# Notebook: a three-helix-style minibinder against a bleomycin resistance protein

Target, a bacterial bleomycin resistance protein (possibly one domain of it): MERIGLGHAVPVLRVRDADAAARFYVDHLGFARDWEHRFAPELPLYLQVVRGDCTLHLSEHEGDGTPHAAVWIAVDDVHALHADLHARGVDATVDEDAPGGATLTVEDPDGNQLRFCRPA

Starting binder, a 90-residue minibinder: SSLARFQGPNLTRAERQALLDEYSRAFQRFWGLFKRWKASGFRDRRLEGQADAALRDLRRYAAVVEAHPEIAINKRHLEEYIREFERERR

Predicted complex (target, then binder):
């Protein structure tokens, strides 16, 4: 009998305009658009973006996500990521003294926080 | 419909997006007929039958999408409109 295992979590982030949010994630955070879905032009857009092993959903749907969500994202080298994101126009700094180690926090246009840190 | 091309595993990114686009079009056919039936005061039996046929087609797309676990979309609006349609048919 196989033991019950959980897979990777996929955060669902609430956004006001998923096309605009996706452009931020692609242009500034180096994600790729993977797929998107809207039942009709006047209905909410739901969109998946990916970078490496990180998958996020960007949702315009009422009831998805929470206001000002925060997600913790593992990265092997926070300072290399900082340099990469700086080259993409992100003006964020590494907090060297954060609990749990050096942490780079980026806020998307809708107020969702991405907290990049090396796993312990 | 051309659903057979989406039945295999390992859809490309373009194929996944095409499937989702066809799913949306199937929904819009159902929803358009449902709205016309609603505008008739739910009295036009021909529109009701056409909406029901479109809903059956939409459910075939839904089943294909659900067979691809890499595509996890929010279906709340679909479910709301189907519930309203089924409720008004009684």
């Amino acid at each position: 009998m196989e033991r019950i295992g959980l897979g990777h979590a996929v955060p669902v982030l609430r956004v006001r305009d998923a096309d605009a949010a996706a452009r931020f994630y692609v242009d500034h955070l180096g994600f790729a658009r993977d797929w998107e879905h809207r039942f009709a032009p006047e209905l909410p857009l739901y969109l998946q973006v990916v970078r490496g092993d990180c998958t996020l959903h960007l949702s315009e749907h009422e009831g998805d996500g929470t206001p000002h969500a925060a997600v913790w994202i593992a990265v092997d080298d926070v300072h290399a990521l900082h340099a990469d994101l700086h080259a993409r126009g992100v003006d964020a700094t590494v907090d060297e003294d954060a609990p749990g180690g050096a942490t780079l926090t980026v806020e998307d246009p809708d107020g969702n926080q991405l907290r990049f840190c090396r796993p312990a | 419909s051309s659903l057979a091309r989406f039945q295999g595993p390992n859809l490309t990114r373009a194929e996944r997006q095409a499937l989702l686009d066809e799913y949306s079009r199937a929904f819009q056919r159902f929803w358009g007929l449902f709205k016309r039936w609603k505008a008739s005061g739910f009295r036009d039996r021909r529109l009701e039958g056409q909406a029901d046929a479109a809903l059956r087609d939409l459910r075939r797309y839904a089943a294909v999408v659900e067979a691809h676990p890499e595509i996890a979309i929010n279906k709340r609006h679909l479910e709301e409109y189907i519930r309203e349609f089924e409720r008004e048919r009684r």

Proteins of this family protect bacteria by sequestering the antibiotic bleomycin. Every structure and every binding outcome below is computed; nothing here has been measured.

The target site combines strand residues R33 to H37, Y46, Q48 and H57 with loop residues R38 to P44, H61, E62 and D64. It offers acidic spots at D34, E42, E62 and D64, and aromatic or greasy surface at W35, F39, L43 and Y46. The binder meets it with helix 2, a loop around positions 70 to 75, and the start of helix 4. In the starting model, binder R13 and R16 pair with target D34, Q17 and Q28 hydrogen-bond to the target backbone, and L20, Y23, F27 and W31 supply hydrophobic contact. Each candidate below is compared with the working design, the best found so far.

## Helix 2 and the 70s loop

Evaluated Q17V with Q28F, both on helix 2. This candidate is predicted to bind far more weakly than the working design, which stays as it is. Before the change, the Q17 side chain hydrogen-bonds to the backbone of target E36, and Q28 does the same at F39 while resting against A40. The candidate's model settles on no reliable pose, so its new contacts cannot be read. One inference is that V and F cannot replace the glutamines' side-chain hydrogen bonds.

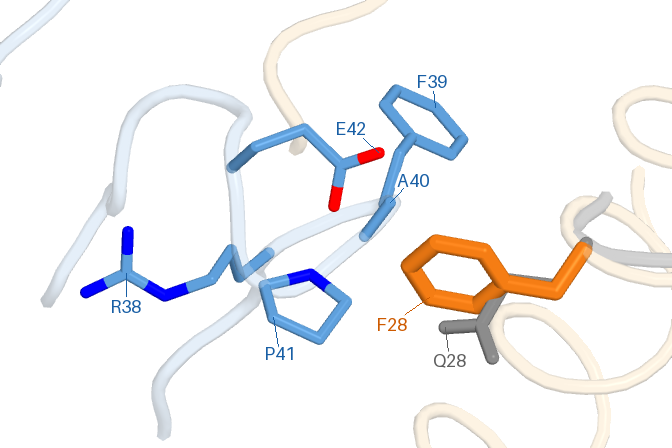
Q28F near target R38, F39, A40, P41 and E42 (blue), old side chain gray and new one orange, with the variant laid onto the earlier design's pose. Only one of the repeated predictions is pictured each time, with dashes for its possible hydrogen bonds; some don't hold up in repeat predictions, and the text doesn't count them.

In the event of E70L, I73T and N74M, all in the loop, predicted affinity for the target stays about where it is, and the working design is kept. L70 gives up a backbone hydrogen bond to W35 and touches V10. T73 trades packing on W35 and H37 for a hydrogen bond to Y46. M74 loses N74's hydrogen bonds to H61 and D64 but lies against W35, H37 and Y46. Polar and greasy contacts probably offset each other here.

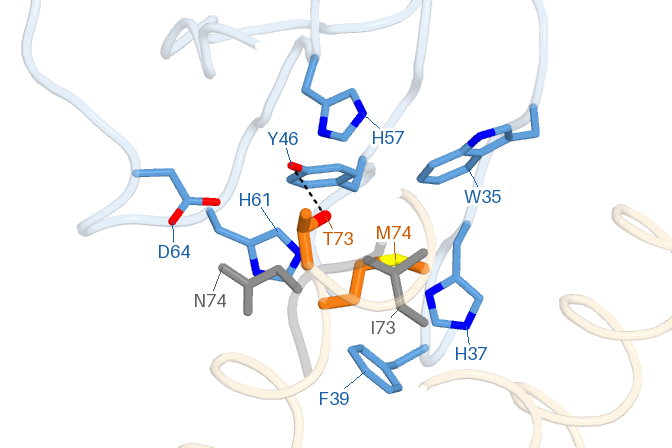
N74M and I73T beside target W35, H37, F39, Y46, H57, H61 and D64.

The entry for R13E with A72I lists its predicted effect on binding as strongly unfavorable; the working design does not change. On helix 2, R13 forms a salt bridge with target D34, whereas E13 puts a second negative charge near it. In the loop, A72 makes only slight contact, while I72 packs on H57. Charge repulsion at D34 is a likely contributor, though the two substitutions are not separated.

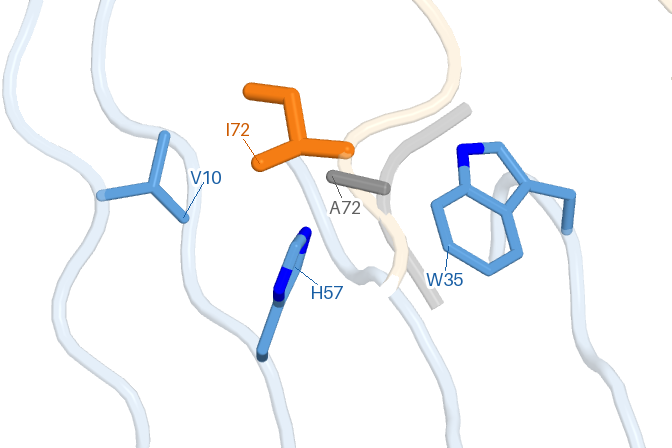
A72I near target V10, W35 and H57.

Introducing R13K, S24P, I73A and N74D into the binder lowers its predicted affinity for the target, so the working design stands. K13 holds no lasting contact with D34. P24 still packs on H37 and F39 but loses S24's hydrogen bonds to H37 and the R38 backbone. A73 touches Y46 rather than W35 and H37, and D74 swaps its H61 and D64 partners for H37 and F39. The weakened pairing with D34 may matter, but four changes arrive together.

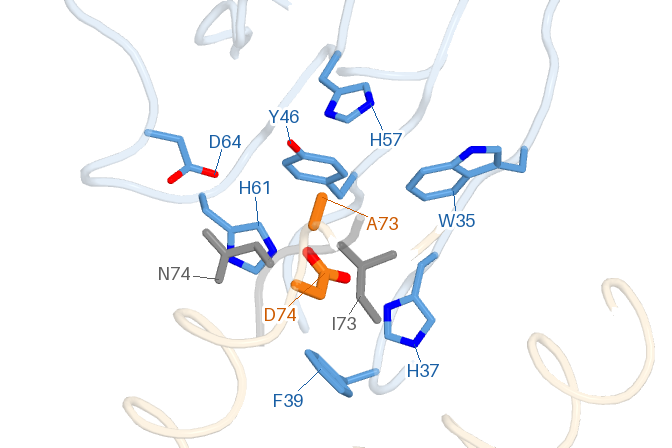
N74D and I73A beside target W35, H37, F39, Y46, H57, H61 and D64.

## The F39 patch and its neighbors

Checked S24N, A72R, I73P and L78Y in silico; the candidate looks like a downgrade in predicted binding and is not carried forward. N24 keeps the hydrogen bonds to H37 and the R38 backbone, along with the packing on F39. R72 touches the target as lightly as A72, P73 still meets W35 and H37, and Y78, on helix 4, still meets F39. The listed contacts are all preserved, so they do not explain the loss.

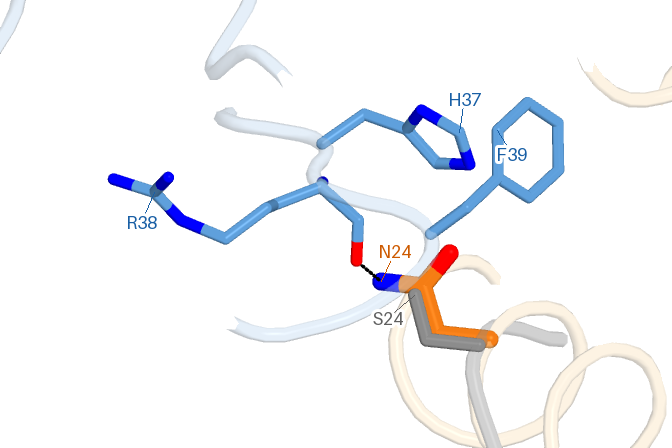
S24N facing target H37, R38 and F39.

Evaluated S24N, A72V, R76Y and L78V. This candidate is predicted to bind far more weakly than the working design, which remains in place. Beforehand, S24 bonds to H37 and the R38 backbone, the R76 side chain bonds to the backbone of E62, and L78 packs on F39. The modelled complex is too uncertain to show what replaces them. Y76 loses arginine's positive charge near acidic E62, a plausible but unisolated cost.

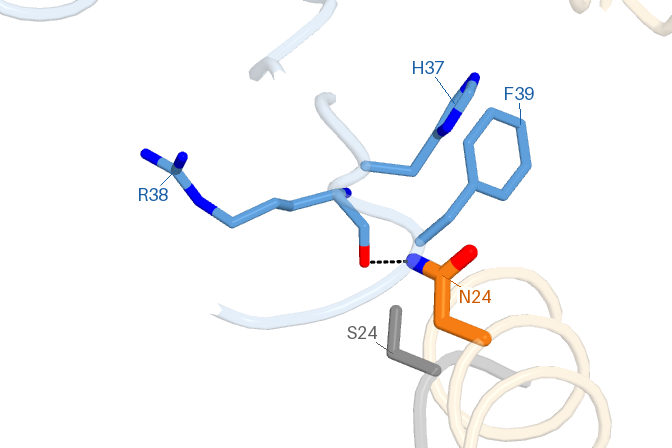
S24N facing target H37, R38 and F39.

In the event of S24A with I73F, affinity for the target is predicted to increase, and the candidate becomes the working design. A24 drops the hydrogen bonds to H37 and the R38 backbone but still packs on F39. F73 packs on Y46, where I73 had rested on W35 and H37. Elsewhere, K35 gains a salt bridge with E42. The larger aromatic side chain at 73 may repay the lost hydrogen bonds, though the pair is not tested separately.

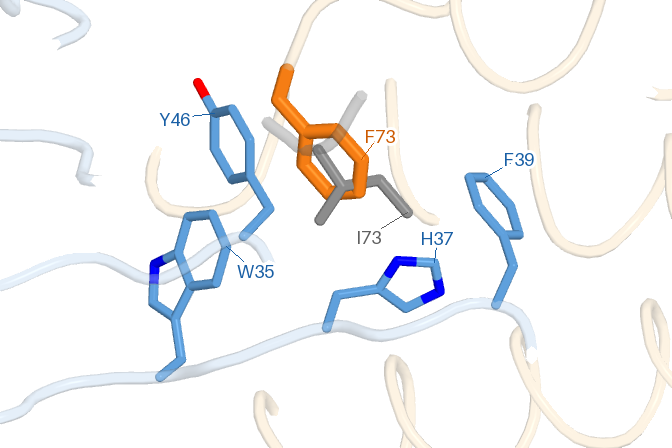
I73F near target W35, H37, F39 and Y46.

## Helix 4 and the loop before it

The entry for E70D, A72R, H77D and L78K lists its predicted effect on binding as favorable, and all four substitutions are carried forward. D70 keeps the backbone hydrogen bond to W35. R72 brushes W35, Y46 and H57. D77 gives up H77's contacts with Y46, H61 and D64 and packs on L43 instead, while K78 still packs on F39. These contacts do not clearly account for the gain, and no single substitution can claim it.

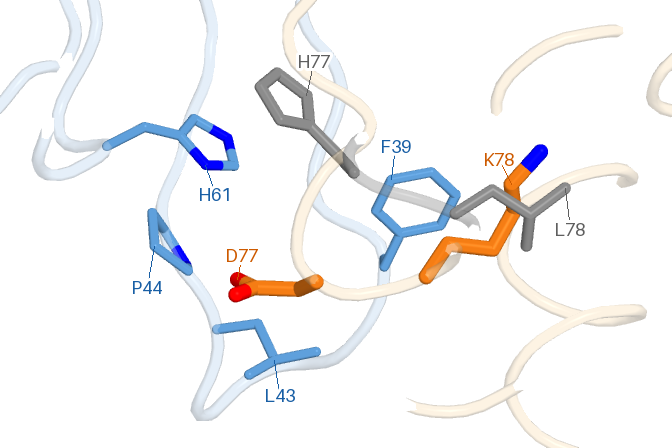
H77D and L78K near target F39, L43, P44 and H61, with the old binder laid onto the new pose.

Introducing F27M, Q28T, F73Y and N74A into the binder sharply lowers its predicted affinity for the target; the working design holds. F27 had packed on F39 and L43, Q28 had bonded to the F39 backbone, F73 had covered W35, H37, F39 and Y46, and N74 had bonded to D64. With no dependable pose for the candidate, their replacements cannot be described. A74 cannot form N74's side-chain hydrogen bond, which may be part of the loss.

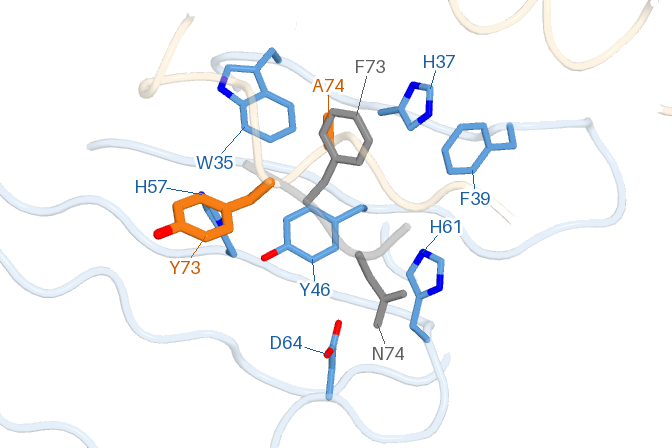
N74A and F73Y beside target W35, H37, F39, Y46, H57, H61 and D64, with the variant laid onto the earlier design's pose.

Checked R13N, Y23H, D70V and D77Q in silico; the candidate looks like a downgrade in predicted binding, and the working design is retained. N13 only grazes D34, without arginine's salt bridge. H23 hydrogen-bonds to H37 and still packs on F39. V70 loses the backbone hydrogen bond to W35, and Q77 has only light contact with L43 and P44. The missing positive charge opposite D34 probably contributes, alongside the other changes.

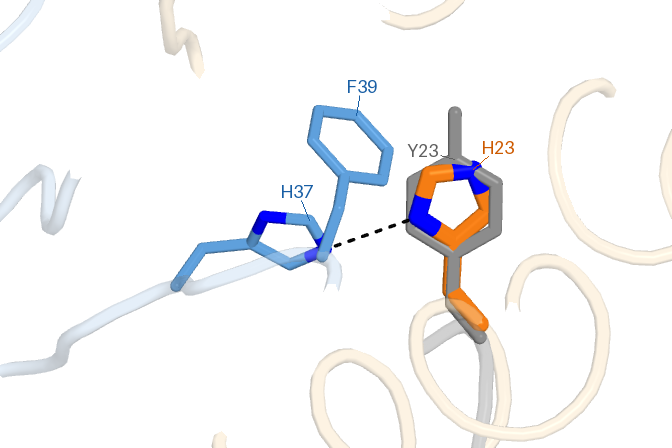
Y23H between target H37 and F39.

Evaluated T12S, I71L and Y81M. This candidate is predicted to bind more strongly than the working design and takes its place. Position 12 makes no lasting contact before or after. I71 only skims W35, while L71 packs on it. On helix 4, M81 loses Y81's faint touch on L43. Fuller hydrophobic contact between L71 and W35 is a reasonable explanation, although the three substitutions are not isolated.

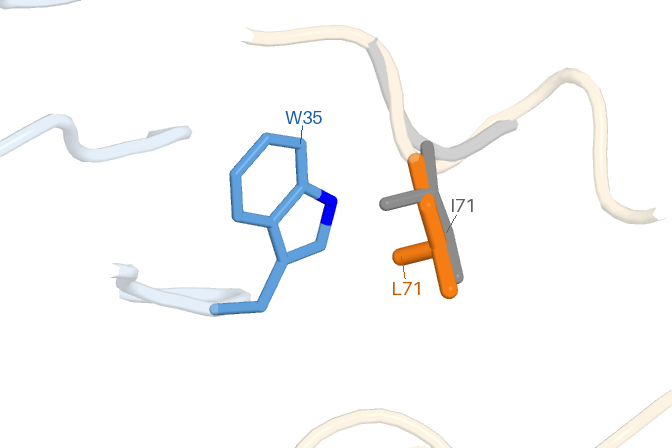
I71L against target W35.

In the event of R16K, L71W, R76K and D77E, affinity for the target is predicted to decrease, so the working design is unchanged. K16 loses the salt bridge with D34, and K76 loses the hydrogen bond to the E62 backbone. W71 still packs on W35. E77 keeps L43, adds P44 and hydrogen-bonds to H61. Both lysines retain a positive charge, so charge alone seems not to be enough at 16 and 76.

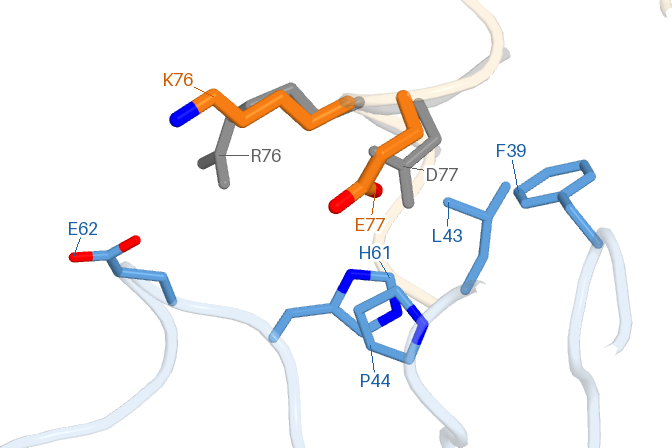
D77E and R76K near target F39, L43, P44, H61 and E62.

## The surface of W35, H37 and Y46

The entry for Q17H, F27I, D70S and K78F lists its predicted effect on binding as strongly unfavorable, and the working design stays. In that design, Q17 bonds to the E36 backbone, F27 packs on F39 and L43, and K78 packs on F39. D70 sits near like-charged D34, yet hydrogen-bonds to W35 and Q48. The candidate yields no trustworthy pose. Swapping F27 for a smaller, non-aromatic side chain may cost contact, but the bundle hides each share.

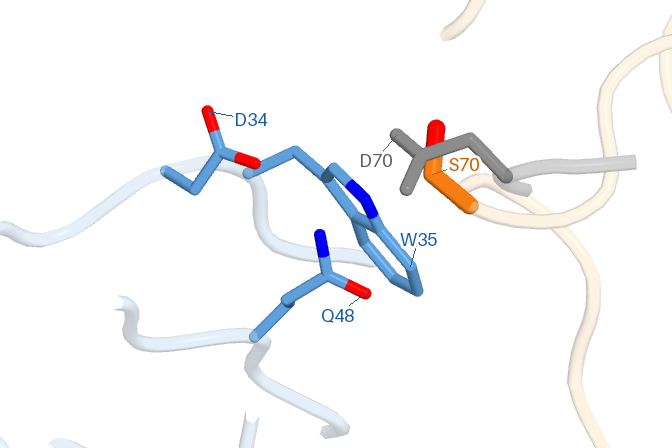
D70S near target D34, W35 and Q48, with the variant laid onto the earlier design's pose.

Introducing L71V, F73N and K75H into the binder greatly reduces its predicted affinity for the target; nothing is carried forward. V71 still packs on W35, and H75 still packs on F39, as K75 did. N73, however, only grazes Y46, where F73 had covered W35, H37 and Y46. Neighboring N74 also loses its hydrogen bond to D64. The small polar side chain at 73 is a likely weak point on this aromatic surface.

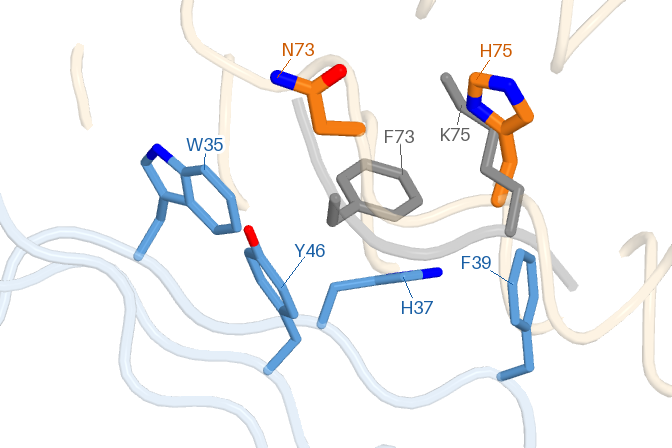
F73N and K75H near target W35, H37, F39 and Y46.

Checked A24L, D70S and F73A in silico; the candidate looks like a severe downgrade in predicted binding, and the working design persists. A24 had packed on F39, D70 had hydrogen-bonded to W35 and Q48, and F73 had packed on W35, H37 and Y46. The model gives no firm placement for the new side chains. L24 is bulkier than A24 and may fit poorly against F39, but this candidate cannot single it out.

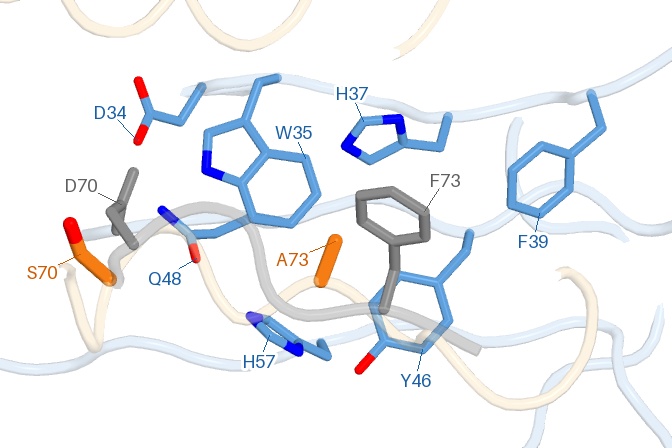
F73A and D70S near target D34, W35, H37, F39, Y46, Q48 and H57.

Evaluated L20Y, F73W, N74Q and R76S. This candidate is predicted to bind far more weakly than the working design, which is kept. Y20 still packs on W35 and H37, and W73 keeps H37 and Y46 but not W35. Q74 holds none of N74's contacts with Y46, H61 and D64. S76 loses the hydrogen bond to the E62 backbone and barely meets F39. The lost polar contacts at 74 and 76 are a plausible cause.

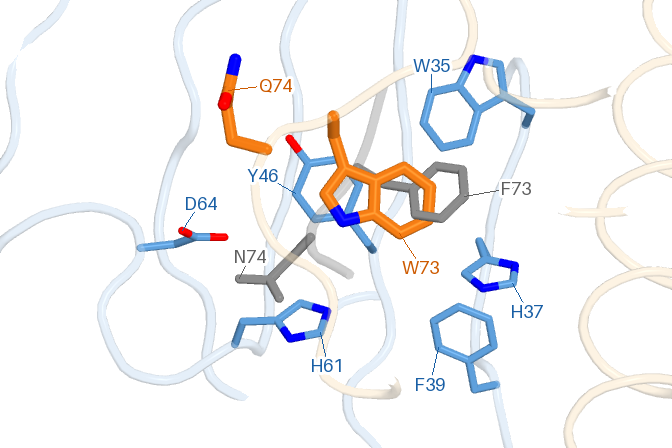
F73W and N74Q near target W35, H37, F39, Y46, H61 and D64.

## The A40 end of helix 2, and position 73

In the event of Q17Y, Q28F and D77G, affinity for the target is predicted to fall steeply, and the working design remains. Q17 and Q28 had bonded to the backbones of E36 and F39, and D77 had packed on L43. The candidate's pose is too unsure to read. As aromatic F28 lacks glutamine's hydrogen-bonding group, losing that link is one likely cost.

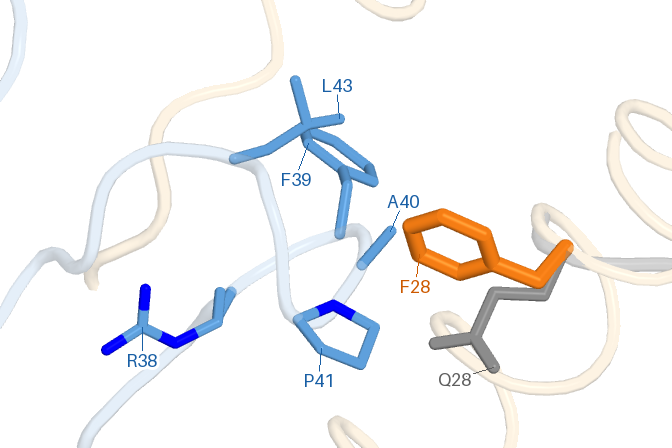
Q28F near target R38, F39, A40, P41 and L43, with the variant laid onto the earlier design's pose.

The entry for Q28L with R72V lists its predicted effect on binding as unfavorable, and the working design is retained. L28 still packs on A40 but loses the side-chain hydrogen bond to the F39 backbone. V72 makes the same slight contact with W35, Y46 and H57 as R72. The lost hydrogen bond is the likelier reason, since little changes at 72.

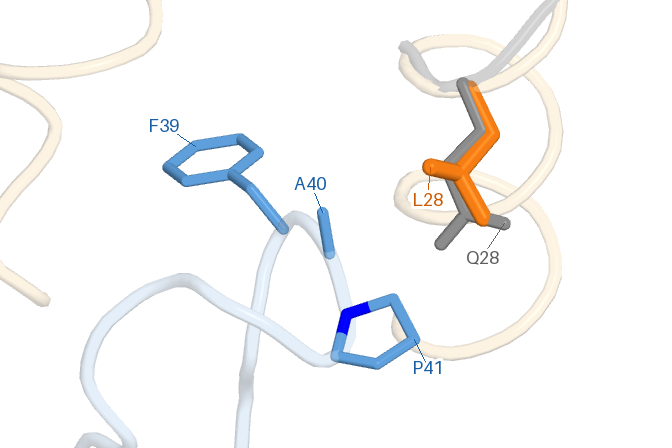
Q28L near target F39, A40 and P41.

Introducing F73A with K78R into the binder leaves its predicted affinity for the target about the same, so the working design is not replaced. A73 still meets W35, H37 and Y46 despite its smaller size. R78 keeps both the positive charge and the packing on F39. These preserved contacts fit the flat result, though offsetting effects remain possible.

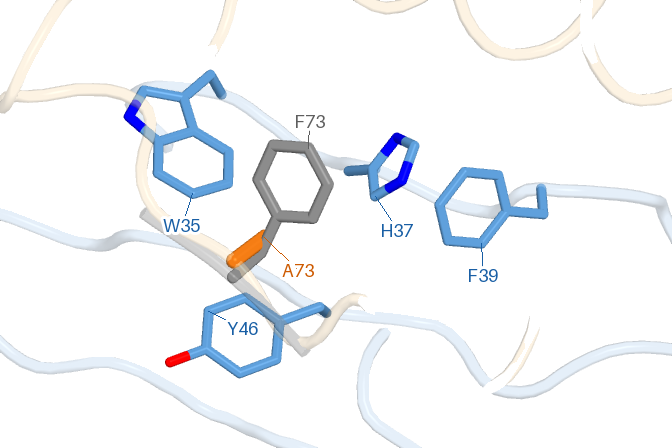
F73A near target W35, H37, F39 and Y46.

The overall best is therefore the candidate that brought in T12S, I71L and Y81M, on top of S24A, I73F, E70D, A72R, H77D and L78K. It is predicted to bind far better than the starting binder, with a confident modelled interface. Final sequence: SSLARFQGPNLSRAERQALLDEYARAFQRFWGLFKRWKASGFRDRRLEGQADAALRDLRRYAAVVEAHPDLRFNKRDKEEMIREFERERR

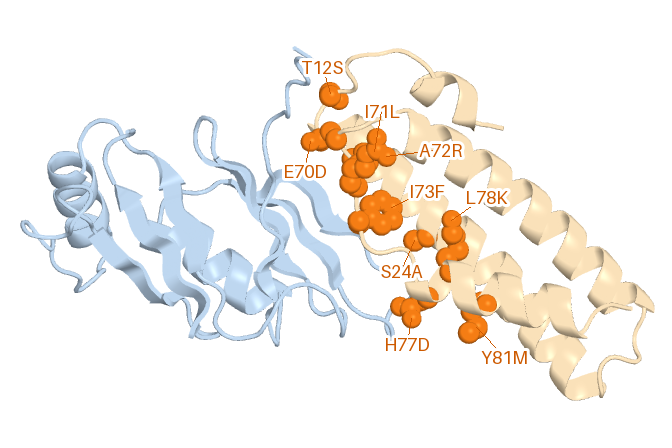
The whole final complex, target pale blue and binder pale orange, with side chains that differ from the start shown as orange spheres.

## What this target wants from a binder

The predictions favor arginine at 13 and 16, facing D34. E, K and N at 13, and K at 16, all appear in weaker candidates, always with other changes. They also favor glutamine at 17 and 28, whose side chains reach the target backbone at E36 and F39. Every replacement tried there accompanies a loss, and L28 gives the clearest hint because its partner change alters little.

Hydrophobic side chains suit the middle of helix 2: L20, Y23, F27 and W31 cover W35, H37, F39 and L43. At 24, small alanine belongs to an improved design, while N, P and L appear only in weaker ones. At 71, leucine on W35 is favored, with V and W unproven because they came in bundles.

Position 73 is more tolerant than it looks. Phenylalanine arrives with a gain, yet alanine can hold level; asparagine loses most of the contact. N74 looks worth keeping for its bond to D64, although methionine was neutral in the starting context. R76, bonded to the E62 backbone, has no successful replacement here. Aspartate at 70 and 77 and a positive side chain at 78 accompany the best predictions, but their separate contributions remain unknown.

What to avoid, on these predictions, is negative charge beside D34, greasy replacements for the backbone-bonding glutamines, and bulk at 24. Retained contacts are no guarantee either: some weaker candidates keep nearly all of theirs.